The target was a type II toxin-antitoxin system RelE family toxin from Bacillaceae.

Target sequence: MSYLANVAFSSKAEKYLRKLDKPSRDRILQAIKKLMQVPPEGDVRLLRGKSDSMRCRVGDFRIIFQQDHENDELKIILIHPRGQVYKNL

Starting binder sequence: HPESPEEKRRRFEENSREFEENKKEFFELVKQINESKDKKERRRLLEEKDEVFDALLLLGHLIGKDAEAERLFKILQEVARQQ

Predicted structure:
Amino acid sequence: MSYLANVAFSSKAEKYLRKLDKPSRDRILQAIKKLMQVPPEGDVRLLRGKSDSMRCRVGDFRIIFQQDHENDELKIILIHPRGQVYKNL
Amino acid sequence: HPESPEEKRRRFEENSREFEENKKEFFELVKQINESKDKKERRRLLEEKDEVFDALLLLGHLIGKDAEAERLFKILQEVARQQ
């Protein structure tokens, strides 16, 4: 199985990750480790439209990322909570 | 190979156009959700809304409109809190 060698976080993603509680941060970091696989492992889909970006769902969070195969790098662009209202479903 | 100024402008303009299109679709989906009476259809619309919102967050970030994208997110959270 092939892996990307490096991971880079955007400033916004890094800031968000740092303010999460430890269990949530650890869960997201484990998911990121799997996203370094080629192809990425997890609940992964292409973002709406025809962009190069993908998203991975991790519990109540989403990770927006790109696999830069040219530079052997996983780019973590955004990490954010789910925007959907759960208690009305 | 750094991206030329013209390539940056073209990409910014494309992302800006997509941001506005996705914003329109986001609010239309919210309207459809509020009008929906079928649980299965409402669930489908909510999933589509989440996908459109994920795109809005990325596009907002890429064009320097993080504040507007975050404001849309806060509107969603406030609606959830009231319902």
């Amino acid at each position: 199985m092939s892996y990307l060698a490096n991971v880079a976080f955007s400033s916004k993603a890094e800031k968000y990750l740092r303010k999460l509680d430890k269990p949530s941060r650890d869960r997201i970091l484990q998911a990121i480790k799997k996203l370094m696989q080629v192809p990425p492992e997890g609940d992964v889909r292409l973002l709406r439209g025809k962009s190069d970006s993908m998203r991975c769902r991790v519990g109540d969070f989403r990770i927006i990322f790109q696999q830069d195969h040219e530079n052997d790098e996983l780019k973590i662009i955004l990490i954010h909570p789910r925007g959907q209202v759960y208690k009305n479903l | 190979h750094p991206e030329s100024p013209e390539e940056k402008r073209r990409r910014f303009e494309e992302n800006s156009r997509e941001f506005e299109e996705n914003k329109k679709e986001f609010f239309e989906l919210v309207k459809q959700i509020n009008e929906s009476k079928d649980k299965k259809e409402r669930r489908r619309l909510l999933e589509e809304k989440d996908e459109v919102f994920d795109a809005l967050l990325l596009l907002g970030h890429l064009i320097g409109k993080d504040a507007e994208a975050e404001r849309l997110f806060k509107i969603l959270q406030e609606v959830a809190r009231q319902q």

All structures and all effects on binding were computed from models of the complex, not measured.

## Design 1: position 80

Predicted binding for the A80→K variant was level with that of the incumbent, the best design so far and at this point the starting binder. A80, in the binder's third helix, had rested against target V85. The longer lysine lay against Q84 instead, while binder L59 met target K50.

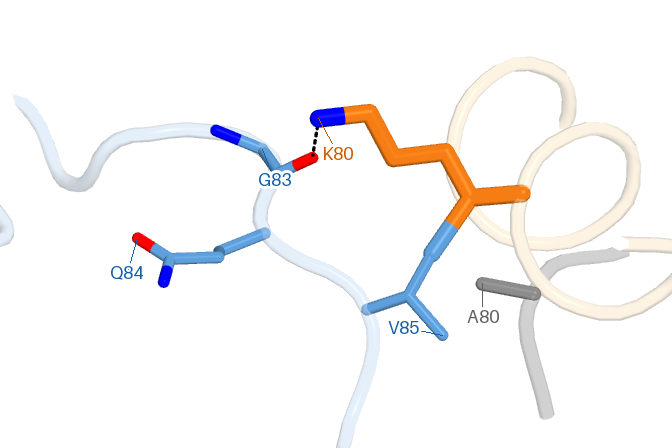
A80→K near target G83, Q84 and V85, with the old binder overlaid on the new pose; in close-ups the old side chain is gray, the new one orange and target residues blue. The close-ups each come from a single predicted structure, whose polar contacts are dashed; the text counts only contacts that most of the models share.

## Design 2: positions 50 and 66

Grafting D50→K + D66→Q onto the incumbent left its predicted grip about the same. D50, in the second helix, had formed a salt bridge with target R62, and D66, in the third, with target K12. K50 found no stable partner and Q66 only grazed target M36. The binder docked differently, so the tie said little about whether the original pose needed these acids.

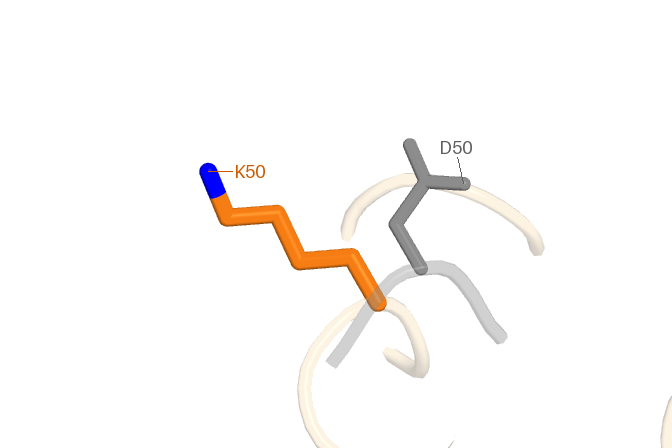
D50→K, with the old binder overlaid on the new pose and no target residue close enough to draw.

## Design 3: positions 54 and 57

With D54→R + L57→T included, the binder was predicted to underperform the incumbent. In the second helix, D54 had paired with target R62 and hydrogen-bonded to H80, against which binder L57 also lay. The variant could not be placed reliably. Charge repulsion and lost hydrophobic contact were both plausible causes.

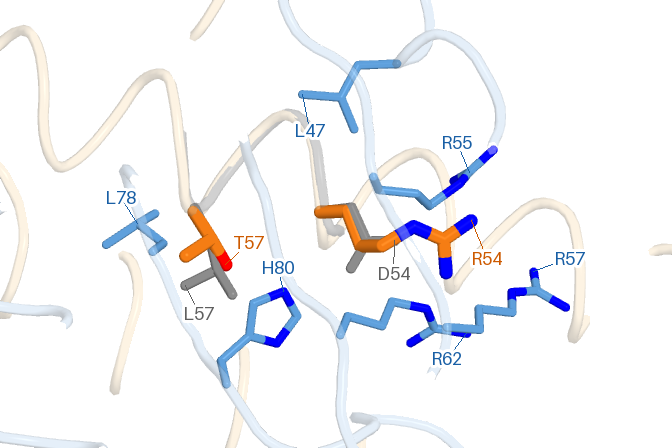
D54→R + L57→T overlaid on the earlier pose, near target R55, R57, R62 and H80.

## Design 4: position 80

Introducing A80→W brought no real shift in predicted binding. The large indole ring lay against target Q84 and Y86, where alanine had met V85. Since lysine had also been neutral, this position appeared to tolerate bulk without rewarding it.

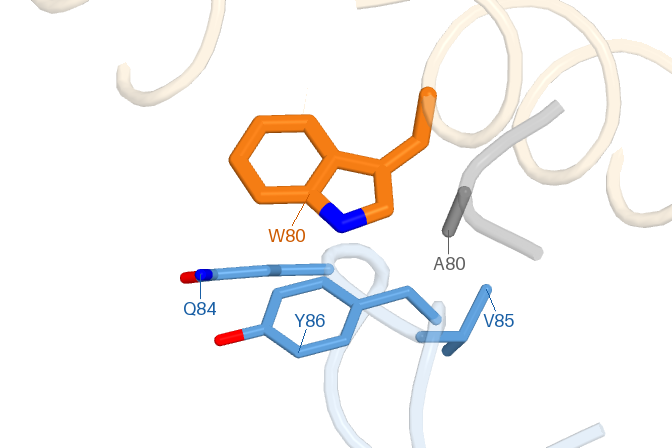
A80→W beside target Q84, V85 and Y86.

## Design 5: position 54

Modelled binding strength for the D54→L variant was lower than for the incumbent, and its placement was uncertain. Leucine could reproduce neither the salt bridge to target R62 nor the hydrogen bond to H80. Made alone, this substitution suggested that the aspartate helped anchor the binder.

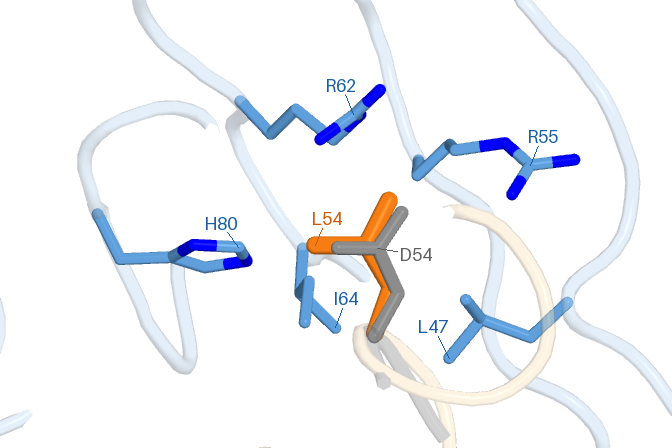
D54→L overlaid on the earlier pose, near target L47, R55, R62, I64 and H80.

## Design 6: position 50

Grafting D50→T onto the incumbent loosened its predicted grip, and no dependable docking emerged. Threonine lacked the charge with which D50 had engaged target R62. The original pose probably relied on that pairing, consistent with the different pose of the earlier lysine-containing variant.

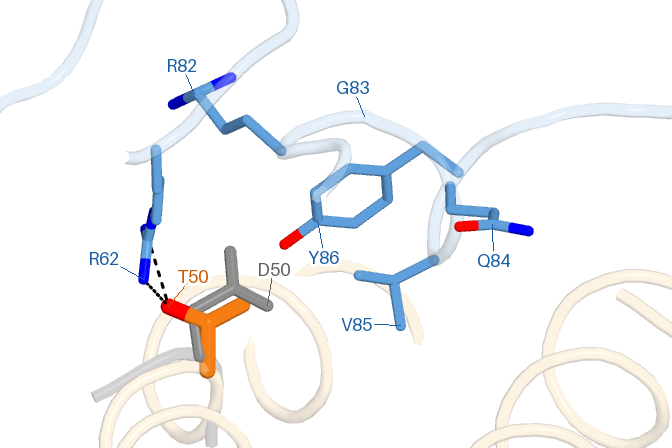
D50→T near target R62, R82 and V85.

## Design 7: positions 50 and 54

The binder carrying D50→H + D54→M was expected to bind less well than the incumbent. These aspartates, one helical turn apart, had both paired with target R62, and neither replacement offered a negative charge. The complex was again poorly defined, as it had been when either acid alone was replaced.

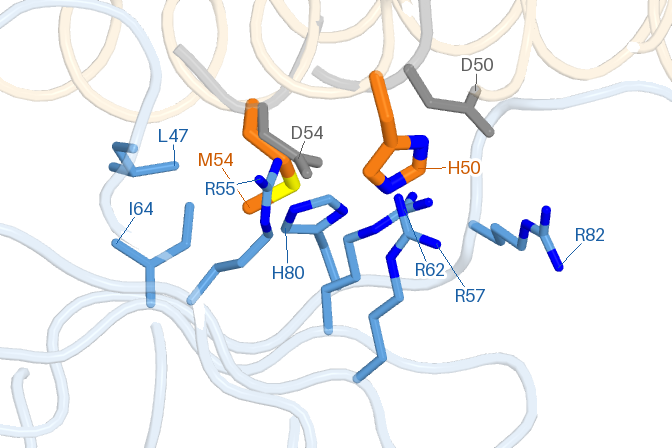
D50→H + D54→M overlaid on the earlier pose, near target R55, R57, R62, H80 and R82.

## Design 8: position 70

Introducing E70→K produced a decline in predicted binding. E70, in the third helix, had formed a salt bridge with target K12, and the variant had no trustworthy pose. Facing one lysine with another was presumably unfavorable on so basic a surface.

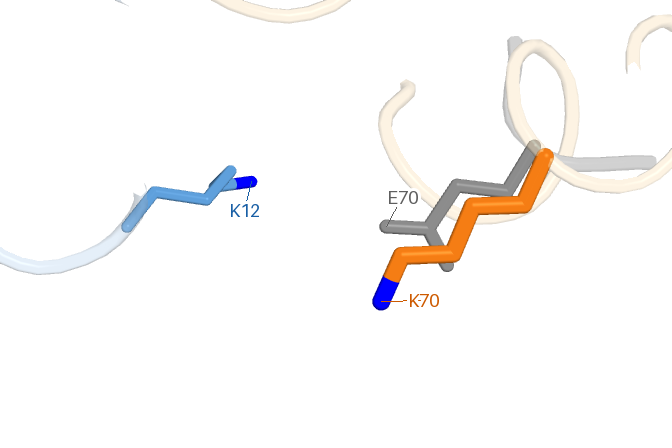
E70→K near target K12.

## Design 9: position 46

Computed binding for the L46→I variant was about equal to the incumbent's. This second-helix residue moved from target L89 to Y86. Binder A80 and Q83 gained contacts with target Q84 and Y86, respectively, while D50 and D54 lost their salt bridges to target R62. Gains and losses may have cancelled.

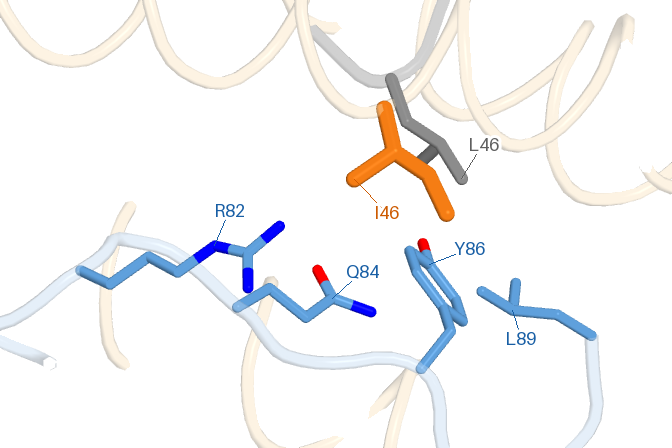
L46→I near target R82, Q84, Y86 and L89.

## Design 10: position 77

Grafting Q77→E onto the incumbent greatly improved its predicted grip, and this design became the new incumbent. Q77, in the third helix, had no lasting target contact, whereas glutamate lay against target G83.

The pose shifted. Binder D50 gained a salt bridge to target R57, F53 settled against R62 and D54 against R55, although binder E70 lost its bridge to K12. The added negative charge may have suited the basic target, but E77 formed no salt bridge itself, so the benefit more likely came through the reseating of the second helix.

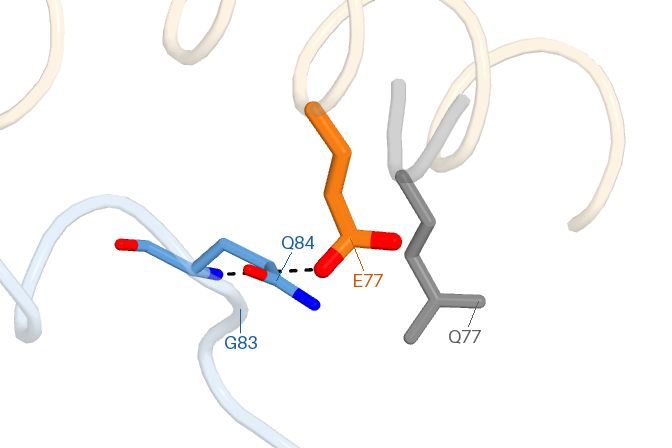
Q77→E beside target G83 and Q84.

## Design 11: position 49

With K49→L included, the binder was predicted to outbind the incumbent, and the substitution was carried forward alongside E77. Neither side chain at this second-helix position held a target contact. Nearby, binder F53 and D54 turned from target R62 and R55, respectively, toward R82, and binder A80 met target V85. Removing a positive charge or stabilizing the helix might have helped, but the contacts did not establish the cause.

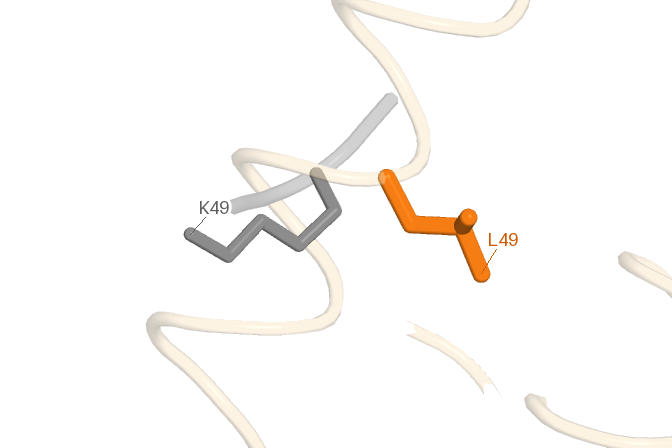
K49→L, with no target residue close enough to draw.

## Design 12: position 36

Introducing S36→N caused no appreciable shift in predicted binding. This binder loop position did not engage the target with either residue. Binder D54 regained a salt bridge to target R55, without evident benefit.

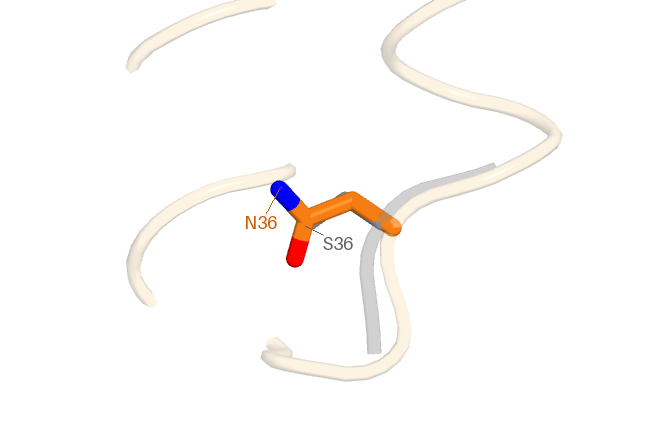
S36→N, with no target residue close enough to draw.

## Design 13: positions 47 and 70

Predicted binding strength for the E47→Q + E70→Y variant fell below the incumbent's. Q47, in the second helix, reached target L89, where glutamate had no regular partner. Y70 lost the hydrogen bond that E70 had by then formed with target H80. That loss would fit the earlier decline with E70→K, but two acids were removed together, and neither could be singled out.

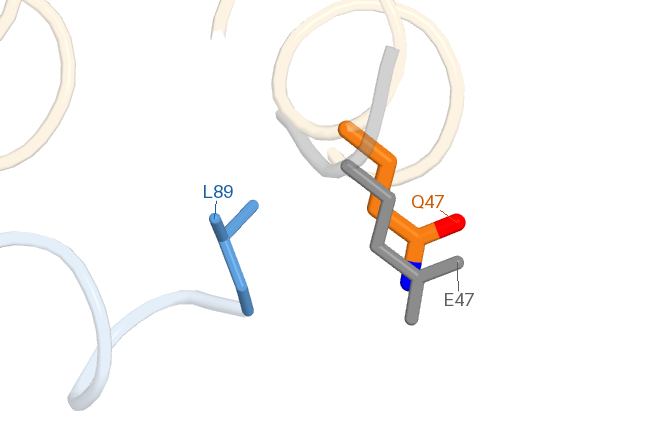
E47→Q beside target L89.

## Design 14: positions 18 and 47

Grafting E18→Q + E47→M onto the incumbent left its modelled grip essentially unchanged. E18, in the first helix, had formed a salt bridge with target K50, whereas glutamine only brushed G49 and K50. M47 added a hydrophobic contact with target L89. Either both changes mattered little or they offset each other.

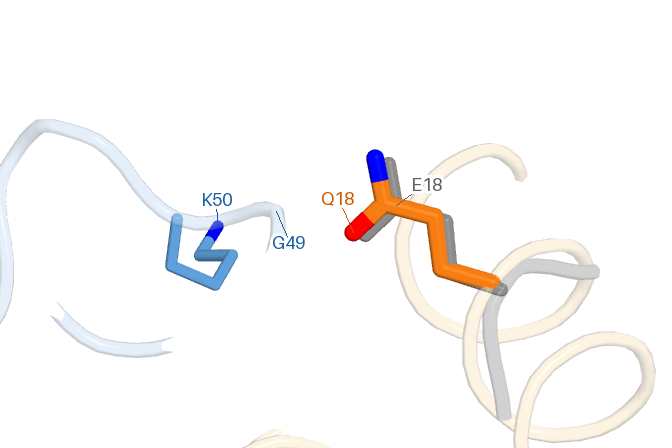
E18→Q near target G49 and K50.

## Design 15: positions 54 and 73

With D54→L + F73→Q included, the binder was expected to underperform the incumbent. L54 gave up the salt bridge to target R82 and nestled among L47, R55, R62 and I64. In the third helix, F73 had lain against target H80 and R82, but glutamine scarcely reached H80.

Binder D50 and F53 also lost hold of target R82, E51 exchanged target R45 for R55, and binder N22 met target G49. As in design 5, leucine seemed a poor replacement for the acid, although losing the aromatic ring may have contributed.

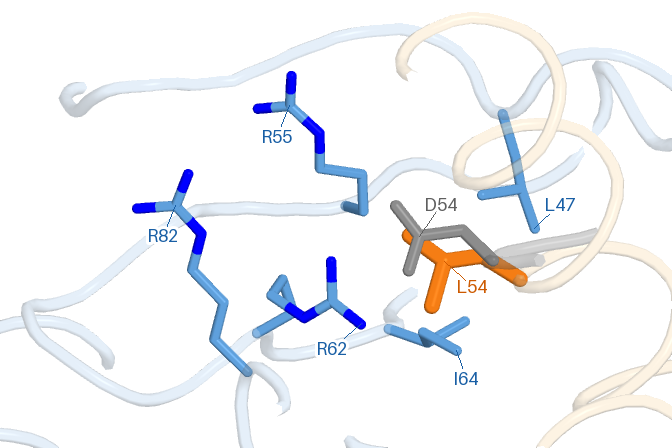
D54→L among target L47, R55, R62, I64 and R82.

## Design 16: position 76

Introducing L76→I gave no clear shift in computed binding. This third-helix residue moved from target Y86 to V85, and binder D54 picked up a salt bridge to target R55. Either aliphatic side chain appeared adequate beside this part of the target.

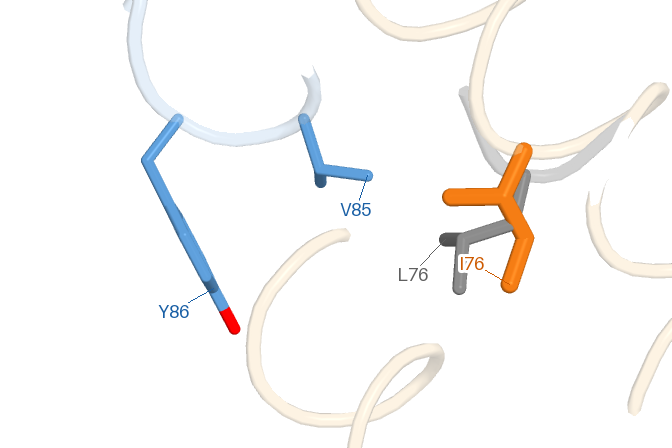
L76→I beside target V85 and Y86.

## Design 17: positions 58 and 60

Predicted binding strength for the L58→Y + G60→A variant was higher than for the incumbent, and both second-helix substitutions were kept. L58 had sat against target L47, I64 and I77. Tyrosine preserved those hydrophobic contacts, extended to K50 and S53, and hydrogen-bonded to S53 and Q66, apparently suiting a greasy patch with a polar rim.

Position 60 stayed clear of the target, but alanine favors helices more than glycine does, so the gain could not be assigned to tyrosine alone. Binder F53 and D54 returned from target R82 to R62 and R55, respectively, and binder D50 met target V85.

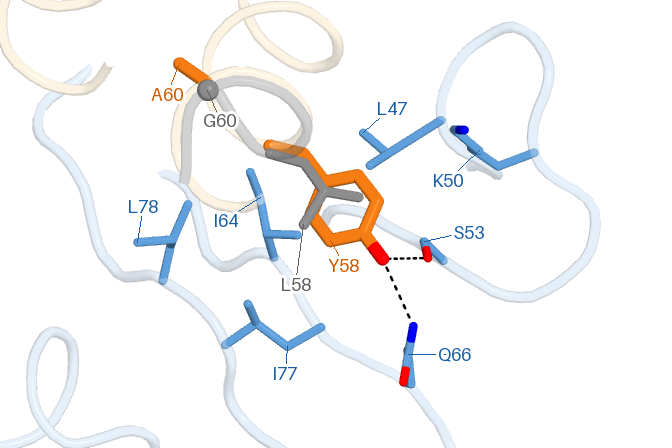
L58→Y + G60→A with target L47, K50, S53, I64, Q66 and I77.

## Design 18: position 76

Grafting L76→P onto the incumbent severely loosened its predicted grip. Leucine had rested on target V85, whereas proline only skimmed Q84. The pose shifted: binder D50 lost target R82 and V85, and binder E47 lost L89. New contacts from binder F26, I33 and L49 to target V85, L89 and Y86, respectively, did not compensate. Unlike the tolerated isoleucine, proline lacks a backbone amide hydrogen and probably distorted the third helix.

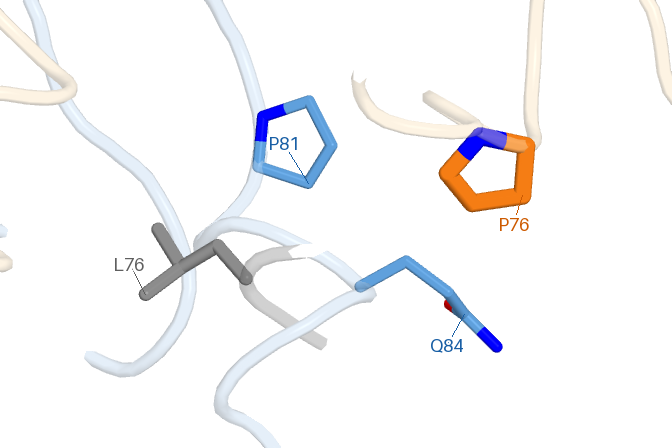
L76→P near target P81 and Q84, with the old binder overlaid on the new pose.

## The final design

Design 17, carrying K49→L + L58→Y + G60→A + Q77→E, was the best overall. It was predicted to bind far better than the starting binder, through a confidently modelled interface.

Final binder sequence: HPESPEEKRRRFEENSREFEENKKEFFELVKQINESKDKKERRRLLEELDEVFDALLYLAHLIGKDAEAERLFKILEEVARQQ

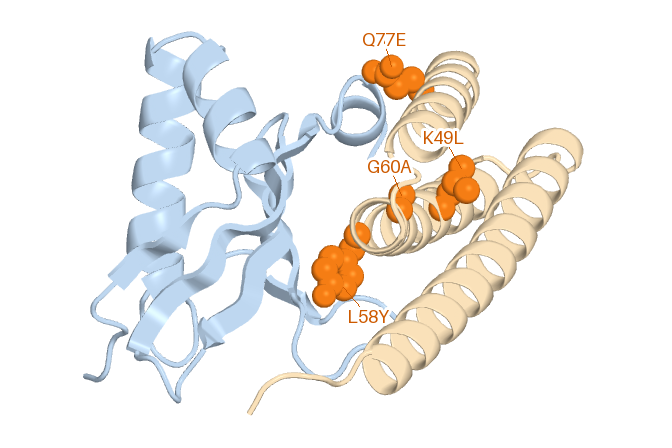
The final complex, with the target pale blue, the binder pale orange and the side chains that differ from the start as orange spheres.

The predictions favored an acidic second helix facing the target's arginines. Binder D50 and D54 were central, both pairing with target R57 and R62, with D50 also reaching R82 and D54 reaching R55. Around them, binder E47 paired with target R57, E51 with R45, E25 and E48 with R48, E18 with K50 and D66 with K12. Binder E70 hydrogen-bonded to target H80.

Hydrophobic side chains completed the interface. Binder F53, L57 and F73 gathered around target H80, L76 rested on V85, and L46 on L89. Tyrosine at binder position 58, tested only with A60, covered target L47, I64 and I77 while bonding to S53 and Q66. Binder E77 and L49 were also favored, although neither held a steady target contact in the final model.

The predictions argued against replacing the acids at binder positions 50, 54 and 70 and against proline within the third helix. Extra bulk at position 80 and leucine-to-isoleucine exchanges at 46 and 76 offered no predicted advantage.